A phenylalanine on a helix of MdtR, an HTH-type transcriptional repressor from Bacillus subtilis, marks a binding site where hydrophobic side chains lie among charged ones. The binder is a nanobody. All structures and binding effects here are predictions, not measurements, and may be mistaken.

Target sequence: MKSADQLMSDIQLSLQALFQKIQPEMLESMEKQGVTPAQLFVLASLKKHGSLKVSEIAERMEVKPSAVTLMADRLEQKNLIARTHNTKDRRVIDLSLTDEGDIKFEEVLAGRKAIMARYLSFLTEEEMLQAAHITAKLAQAAETDEKQNMKRGNG

Starting nanobody: EVQLLESGGGEVQPGGSLRLSCAASGFDVSTSLMSWYRQAPGKQREWVSTIKSDGSTYYAESVKGRFTISRDNAKNTLYLQMSSLRAEDTAVYYCAKSFSGKDSYDPLLEIIYWGQGTLVTVKP

Backbone model:
Amino acid sequence: MKSADQLMSDIQLSLQALFQKIQPEMLESMEKQGVTPAQLFVLASLKKHGSLKVSEIAERMEVKPSAVTLMADRLEQKNLIARTHNTKDRRVIDLSLTDEGDIKFEEVLAGRKAIMARYLSFLTEEEMLQAAHITAKLAQAAETDEKQNMKRGNG
Amino acid sequence: EVQLLESGGGEVQPGGSLRLSCAASGFDVSTSLMSWYRQAPGKQREWVSTIKSDGSTYYAESVKGRFTISRDNAKNTLYLQMSSLRAEDTAVYYCAKSFSGKDSYDPLLEIIYWGQGTLVTVKP
Repeated sequence: MKSADQLMSDIQLSLQALFQKIQPEMLESMEKQGVTPAQLFVLASLKKHGSLKVSEIAERMEVKPSAVTLMADRLEQKNLIARTHNTKDRRVIDLSLTDEGDIKFEEVLAGRKAIMARYLSFLTEEEMLQAAHITAKLAQAAETDEKQNMKRGNG
Repeated sequence: EVQLLESGGGEVQPGGSLRLSCAASGFDVSTSLMSWYRQAPGKQREWVSTIKSDGSTYYAESVKGRFTISRDNAKNTLYLQMSSLRAEDTAVYYCAKSFSGKDSYDPLLEIIYWGQGTLVTVKP
């Protein structure tokens, strides 16, 4: 019977090995679909919030507004986003997804989901149920810990 | 335009040292989460080190004690000081910028900009 310390080490090494395989595949899949990580972040943000100003996106990305403007030009050229004047201040430009942008975002997510499904295919149905339960439990604990601003190990 | 330009790679003997640089534009290194990754021939890209905006540093176990991540905010440049180099450190090294990630639909989207890489070769 392994000690608690040995089990924690085994879990850490297994998670590290798994993510090291998954992350490059996710990046490659996205690049094959013609979307950069920065562009996908913008699409995801617009999907989540409906519309955003250039300044709000720049703040969330921690970049200068001019970098967002250039990226918005490229996304608009691909018909993935649209610019509209803000109804309260016409000098403000809102960005939002087009129908084509929404479809592209879902296609990228589907490609990423397919990669995850392939790795999870090694599990039996029972193992899948337990993995979902265990990871949800850990995710909930991590969220609670973050709200309490506590430093503790998550392994 | 965001750009990350790595430099400082080259050939080195085992036990030697190199300092990699990553010149950044389009954002401030001081307010970003910045990382180094590497990709050895025929292998997947792997995380090496991270520095957070508050100055906290983190290292992969394989490089801890040998590599030091740092930054020069006035030059807007990220560094990786590598020492005690081994043949297994041979790789293309990449600078990466991420963000806080609260809007991430997928947690694997945290890294949003990559540099082009600089090659480090440690002779066998």

Numbering runs sequentially along each chain, not by an antibody scheme. Every edit is made to the binder and judged against the baseline, the best design so far.

## Round 1: positions 103 and 105

What does Asp103Glu + Tyr105Lys do in CDR3?

Result: The pair underperforms the starting design in silico. Binder Asp103 forms salt bridges with target Lys48 and Arg60, while Tyr105 rests against target Ala44, Phe105 and Leu109. The variant cannot be placed reliably. Either the longer acid or the new charge beside a nonpolar patch could be responsible.

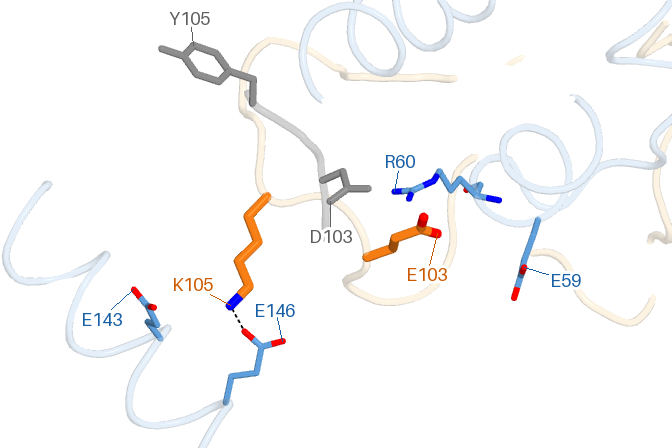
Asp103Glu + Tyr105Lys, with the old binder overlaid on the new pose, shows old side chains in gray, new ones in orange, and target Glu59, Arg60, Glu143 and Glu146 in blue. Dashes in these pictures mark polar contacts in a single prediction; a bond that most other predictions lack is treated as absent in the text.

## Round 2: positions 27 and 32

How does CDR1 respond to Phe27His + Ser32Arg?

Result: This variant underperforms in silico. In the baseline, binder Phe27 lies against target Val63, and Ser32 grazes target Glu62. No dependable binding geometry emerges after the edits. A more polar ring may suit valine poorly, but its effect cannot be separated from the arginine's.

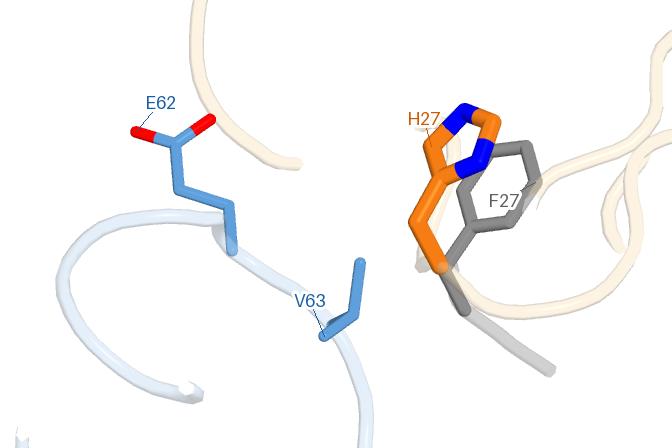
Phe27His is shown with target Glu62 and Val63.

## Round 3: position 108

What comes of Leu108Phe in CDR3?

Result: It roughly matches the baseline in silico and is not kept. The leucine only brushes target Ile22 and Arg112. The ring reaches target Phe19, Ile22, Met26 and Met116, and its backbone hydrogen-bonds to Arg112. Binder Phe99 and Tyr105 lose some hydrophobic contact, which may offset the gain.

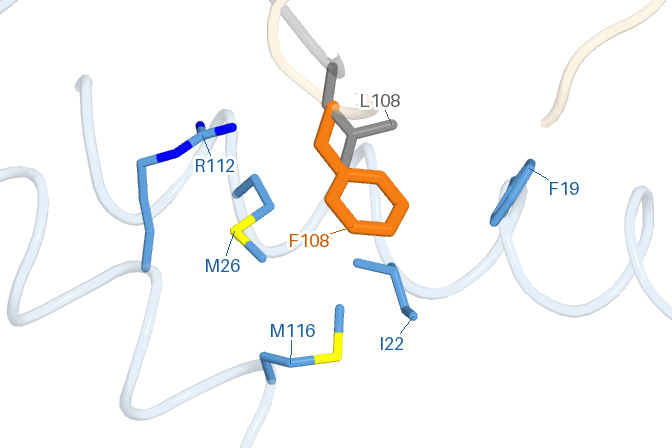
Leu108Phe appears with target Phe19, Ile22, Met26, Arg112 and Met116.

## Round 4: position 105

How does Tyr105Lys fare alone?

Result: In silico, it underperforms the baseline. The tyrosine's contacts with target Ala44, Phe105 and Leu109 give way to an uncertain placement. That patch probably offers lysine's charge little compensation for leaving water. This edit could account for round 1, leaving the effect of Asp103Glu unknown.

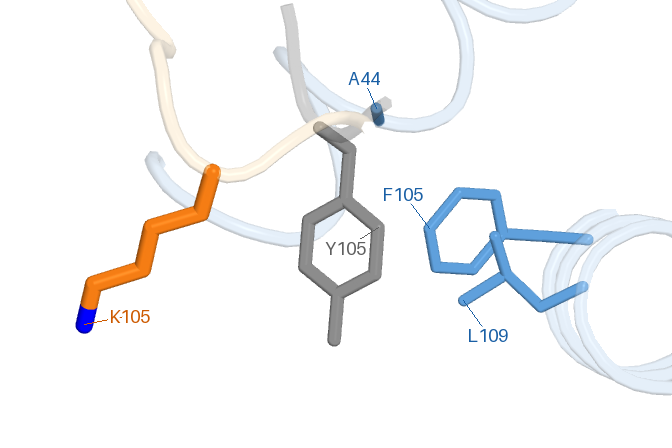
Tyr105Lys is drawn with target Ala44, Phe105 and Leu109.

## Round 5: position 105

What happens with Tyr105Leu?

Result: The design runs about level in silico, so the starting sequence remains the baseline. Of the tyrosine's partners, leucine keeps only target Phe105, while binder Glu1 gains a salt bridge to target Arg74. An aromatic ring appears dispensable here when its replacement is nonpolar.

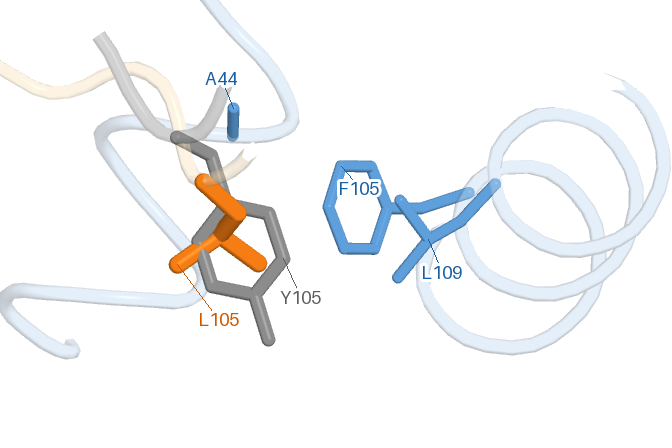
Tyr105Leu is shown with target Ala44, Phe105 and Leu109.

## Round 6: positions 106 and 108

What does Asp106Ile + Leu108Phe do in CDR3?

Result: The pair outperforms the baseline in silico and is carried forward. Binder position 106 trades a salt bridge with target Arg112 for packing against target Leu40, Ala44 and Arg112. Binder Phe108 meets target Phe19, Gln23 and Met116, and the backbones of binder Pro107 and Phe108 hydrogen-bond to that arginine. The loop plausibly buries more nonpolar surface while still giving the charge polar partners.

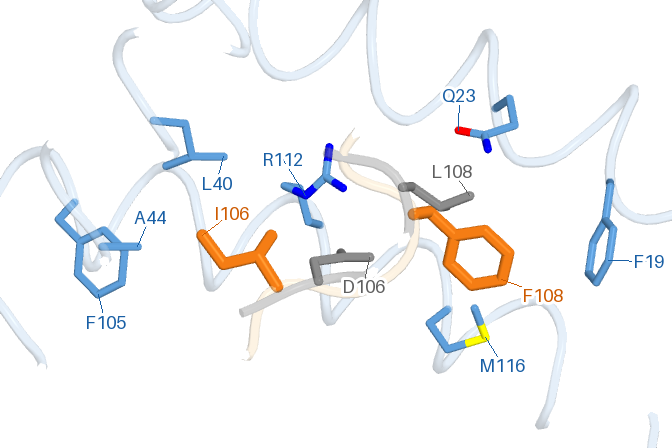
Asp106Ile + Leu108Phe appears with target Phe19, Gln23, Leu40, Ala44, Phe105, Arg112 and Met116.

## Round 7: position 109

How does CDR3 take Leu109Gln?

Result: The edit underperforms the new baseline in silico. Binder Leu109 nestles among target Met30, Pro37 and Phe41, whereas glutamine only skims target Gln23. A polar amide seems a poor substitute for leucine in this hydrophobic cluster.

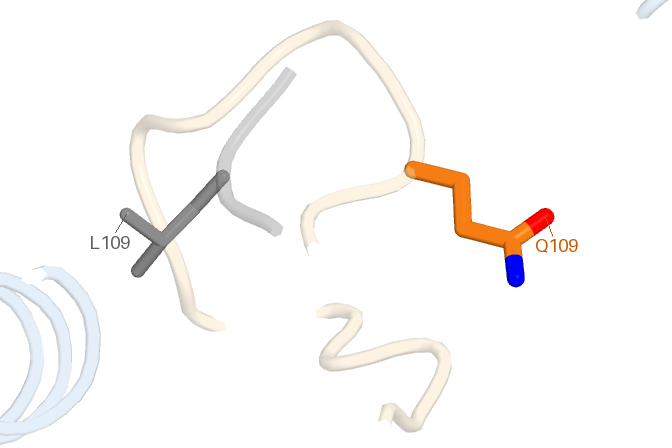
Leu109Gln is shown with the old binder overlaid on the new pose and no target residue near enough to draw.

## Round 8: position 27

What follows from Phe27Asp in CDR1?

Result: It underperforms by a wide margin in silico. The phenylalanine covers target Val63, and with aspartate there is no trustworthy model of the complex. A short, charged side chain probably cannot replace that nonpolar contact, a reading consistent with round 2.

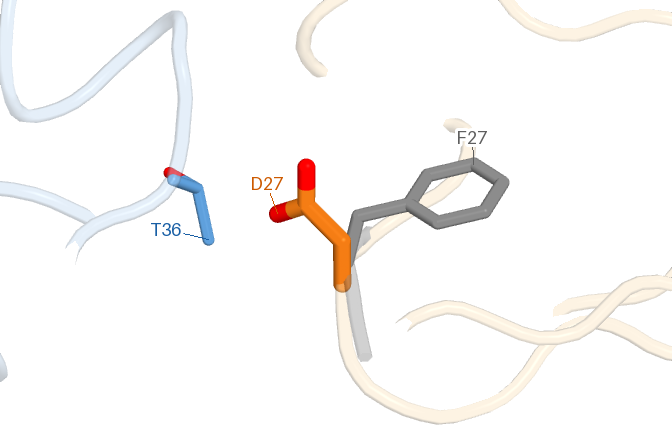
Phe27Asp is drawn with target Thr36, the old binder overlaid on the new pose.

## Round 9: position 108

What if Phe108Leu restores the original leucine?

Result: Performance in silico is about unchanged, and the baseline keeps Phe108. Leucine retains the contacts with target Phe19 and Met116 and the backbone hydrogen bond to target Arg112. This variant differs from the start only by Asp106Ile, suggesting that isoleucine supplies much of the gain in round 6.

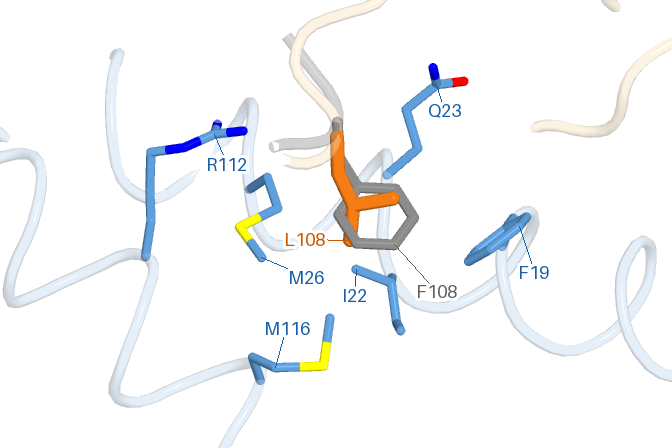
Phe108Leu appears with target Phe19, Ile22, Gln23, Met26, Arg112 and Met116.

## Round 10: positions 104 and 106

How does Ser104Phe + Ile106Asp fare in CDR3?

Result: Together, the edits underperform in silico. Binder Ser104 has no consistent partner, while Ile106 lies against target Leu40, Ala44 and Arg112. The variant's position on the target is unresolved. Added bulk at 104, lost packing at 106, or both could explain the drop.

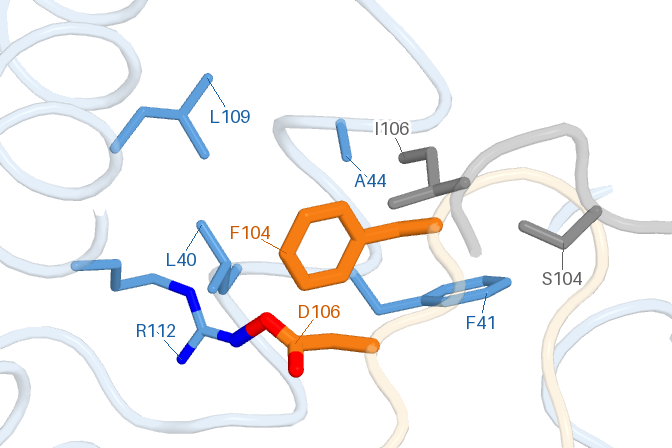
Ser104Phe + Ile106Asp is shown with target Leu40, Phe41, Ala44, Leu109 and Arg112, the old binder overlaid on the new pose.

## Round 11: position 105

What comes of Tyr105Pro?

Result: Proline outperforms tyrosine in silico and joins Ile106 and Phe108 in the baseline. Contacts at this position shift from target Ala44 and Lys48 to Phe41, Ala44 and Ser45. Next door, binder Ile106 picks up target Phe105 and Leu109. Compact and conformationally restricted, proline may hold the loop in a shape that suits the helix.

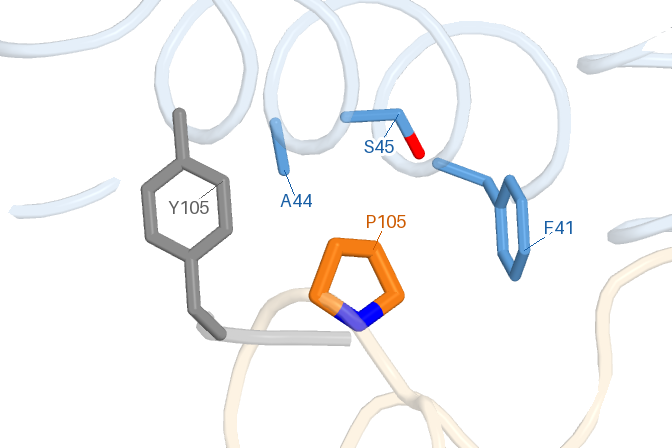
Tyr105Pro is drawn with target Phe41, Ala44 and Ser45, the old binder overlaid on the new pose.

## Round 12: position 110

What does the charge reversal Glu110Lys do in CDR3?

Result: In silico, the reversal underperforms. Glutamate hardly reaches target Gln23, while lysine lies against it and forms a hydrogen bond. Elsewhere, binder Asp28 gains a salt bridge to target Lys64, but Lys97 loses its hydrogen bond to target Met61, and Ile106 leaves target Leu40. These mixed changes do not clearly explain the outcome.

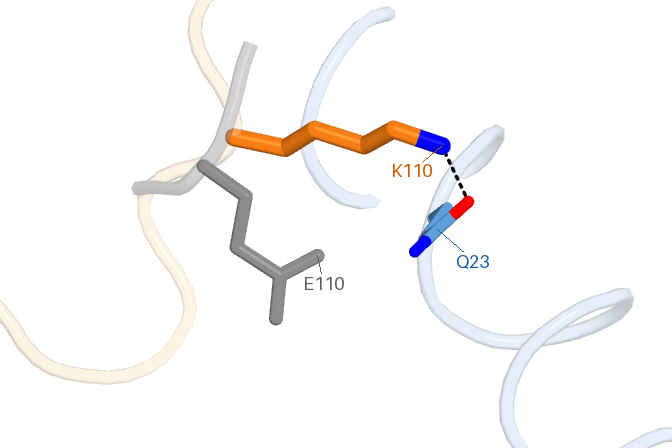
Glu110Lys appears with target Gln23.

## Round 13: position 106

How does Ile106Asp fare beside binder Pro105?

Result: It slightly outperforms the baseline in silico and is kept. Packing against target Leu40, Ala44, Phe105 and Leu109 is exchanged for the original salt bridge to target Arg112. Binder Phe99 also gains contact with target Arg60 and Met61. Since isoleucine looks preferable beside binder Tyr105, the choice at 106 seems to depend on its neighbour.

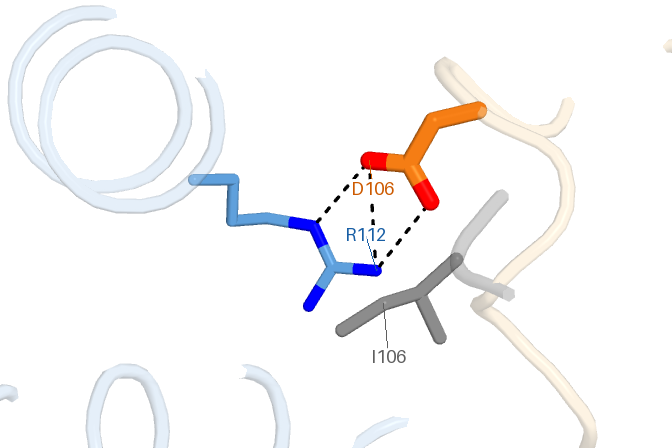
Ile106Asp is shown with target Arg112, the old binder overlaid on the new pose.

## Round 14: positions 27 and 111

What happens with Phe27Tyr + Ile111Leu, spanning CDR1 and CDR3?

Result: The combination underperforms in silico. Tyrosine preserves the ring's contact with target Val63. Binder Ile111 touches target Pro37, Ala38 and Phe41, but leucine keeps only Phe41. Its different branching may fit less closely, although neither edit is tested alone.

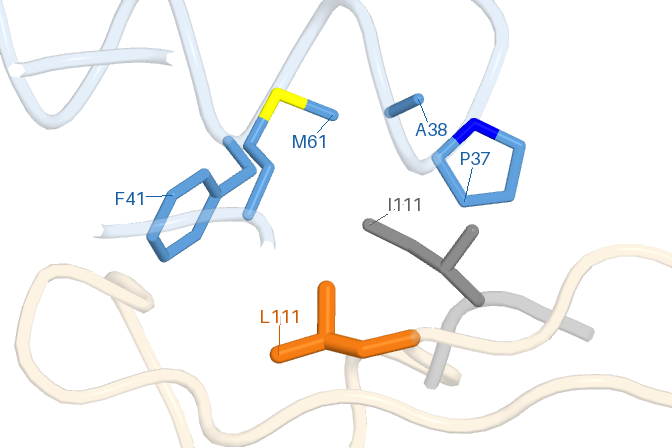
Ile111Leu is drawn with target Pro37, Ala38, Phe41 and Met61.

## Round 15: position 103

How does CDR3 respond to Asp103Val?

Result: The design underperforms heavily in silico. Binder Asp103 forms salt bridges with target Lys48 and Arg60 and hydrogen bonds with target Ser45 and His49. Valine's side chain can make none of these, which probably explains why the variant has no reliable placement.

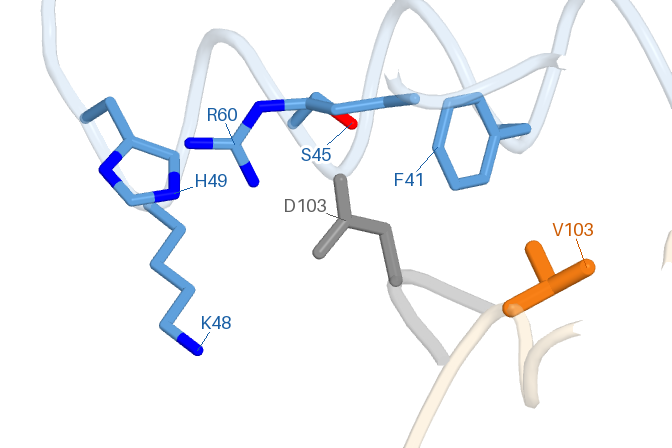
Asp103Val appears with target Phe41, Ser45, Lys48, His49 and Arg60.

## Round 16: positions 104 and 108

What follows from Ser104Phe + Phe108Leu?

Result: In silico, the pair underperforms by a large margin. Serine only grazes target Phe41, while the new ring presses on Leu40 and Phe41. Leucine at 108 keeps target Phe19 and Ile22 but gives up Met26 and Met116, and binder Phe99 and Asp103 also lose contacts. Bulk at 104 may displace the loop, but the blame is uncertain, since Phe108Leu is tested alone only with different neighbours.

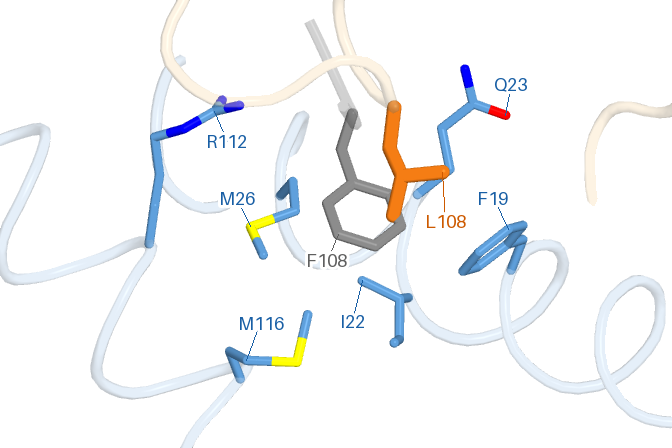
Phe108Leu is shown with target Phe19, Ile22, Gln23, Met26, Arg112 and Met116.

## What does this target want from a binder?

The best design comes from round 13 and differs from the start by Tyr105Pro + Leu108Phe. It far outperforms the start in silico, with moderate confidence in its predicted interface.

Final nanobody: EVQLLESGGGEVQPGGSLRLSCAASGFDVSTSLMSWYRQAPGKQREWVSTIKSDGSTYYAESVKGRFTISRDNAKNTLYLQMSSLRAEDTAVYYCAKSFSGKDSPDPFLEIIYWGQGTLVTVKP

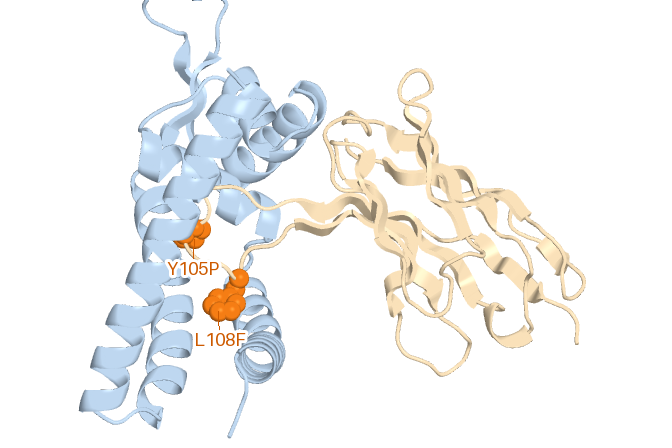
The final complex shows the target in pale blue and the binder in pale orange, with the Tyr105Pro + Leu108Phe side chains as orange spheres.

The predictions favor an interface carried mainly by CDR3, with binder Asp103 facing target Ser45, Lys48, His49 and Arg60. Hydrophobic binder residues Phe99, Leu109 and Ile111 gather around target Phe41, and in CDR1, Phe27 covers target Val63.

They also favor proline at binder position 105 and, beside it, narrowly prefer Asp106, paired with target Arg112, to isoleucine. Binder Phe108 covers the nonpolar patch around target Phe19, though leucine does about as well in designs with Tyr105.

The predictions argue against lysine at binder positions 105 and 110, aspartate at 27, glutamine at 109 and valine at 103. Phenylalanine at 104 and leucine at 111 also look best avoided, though that evidence comes only from paired edits.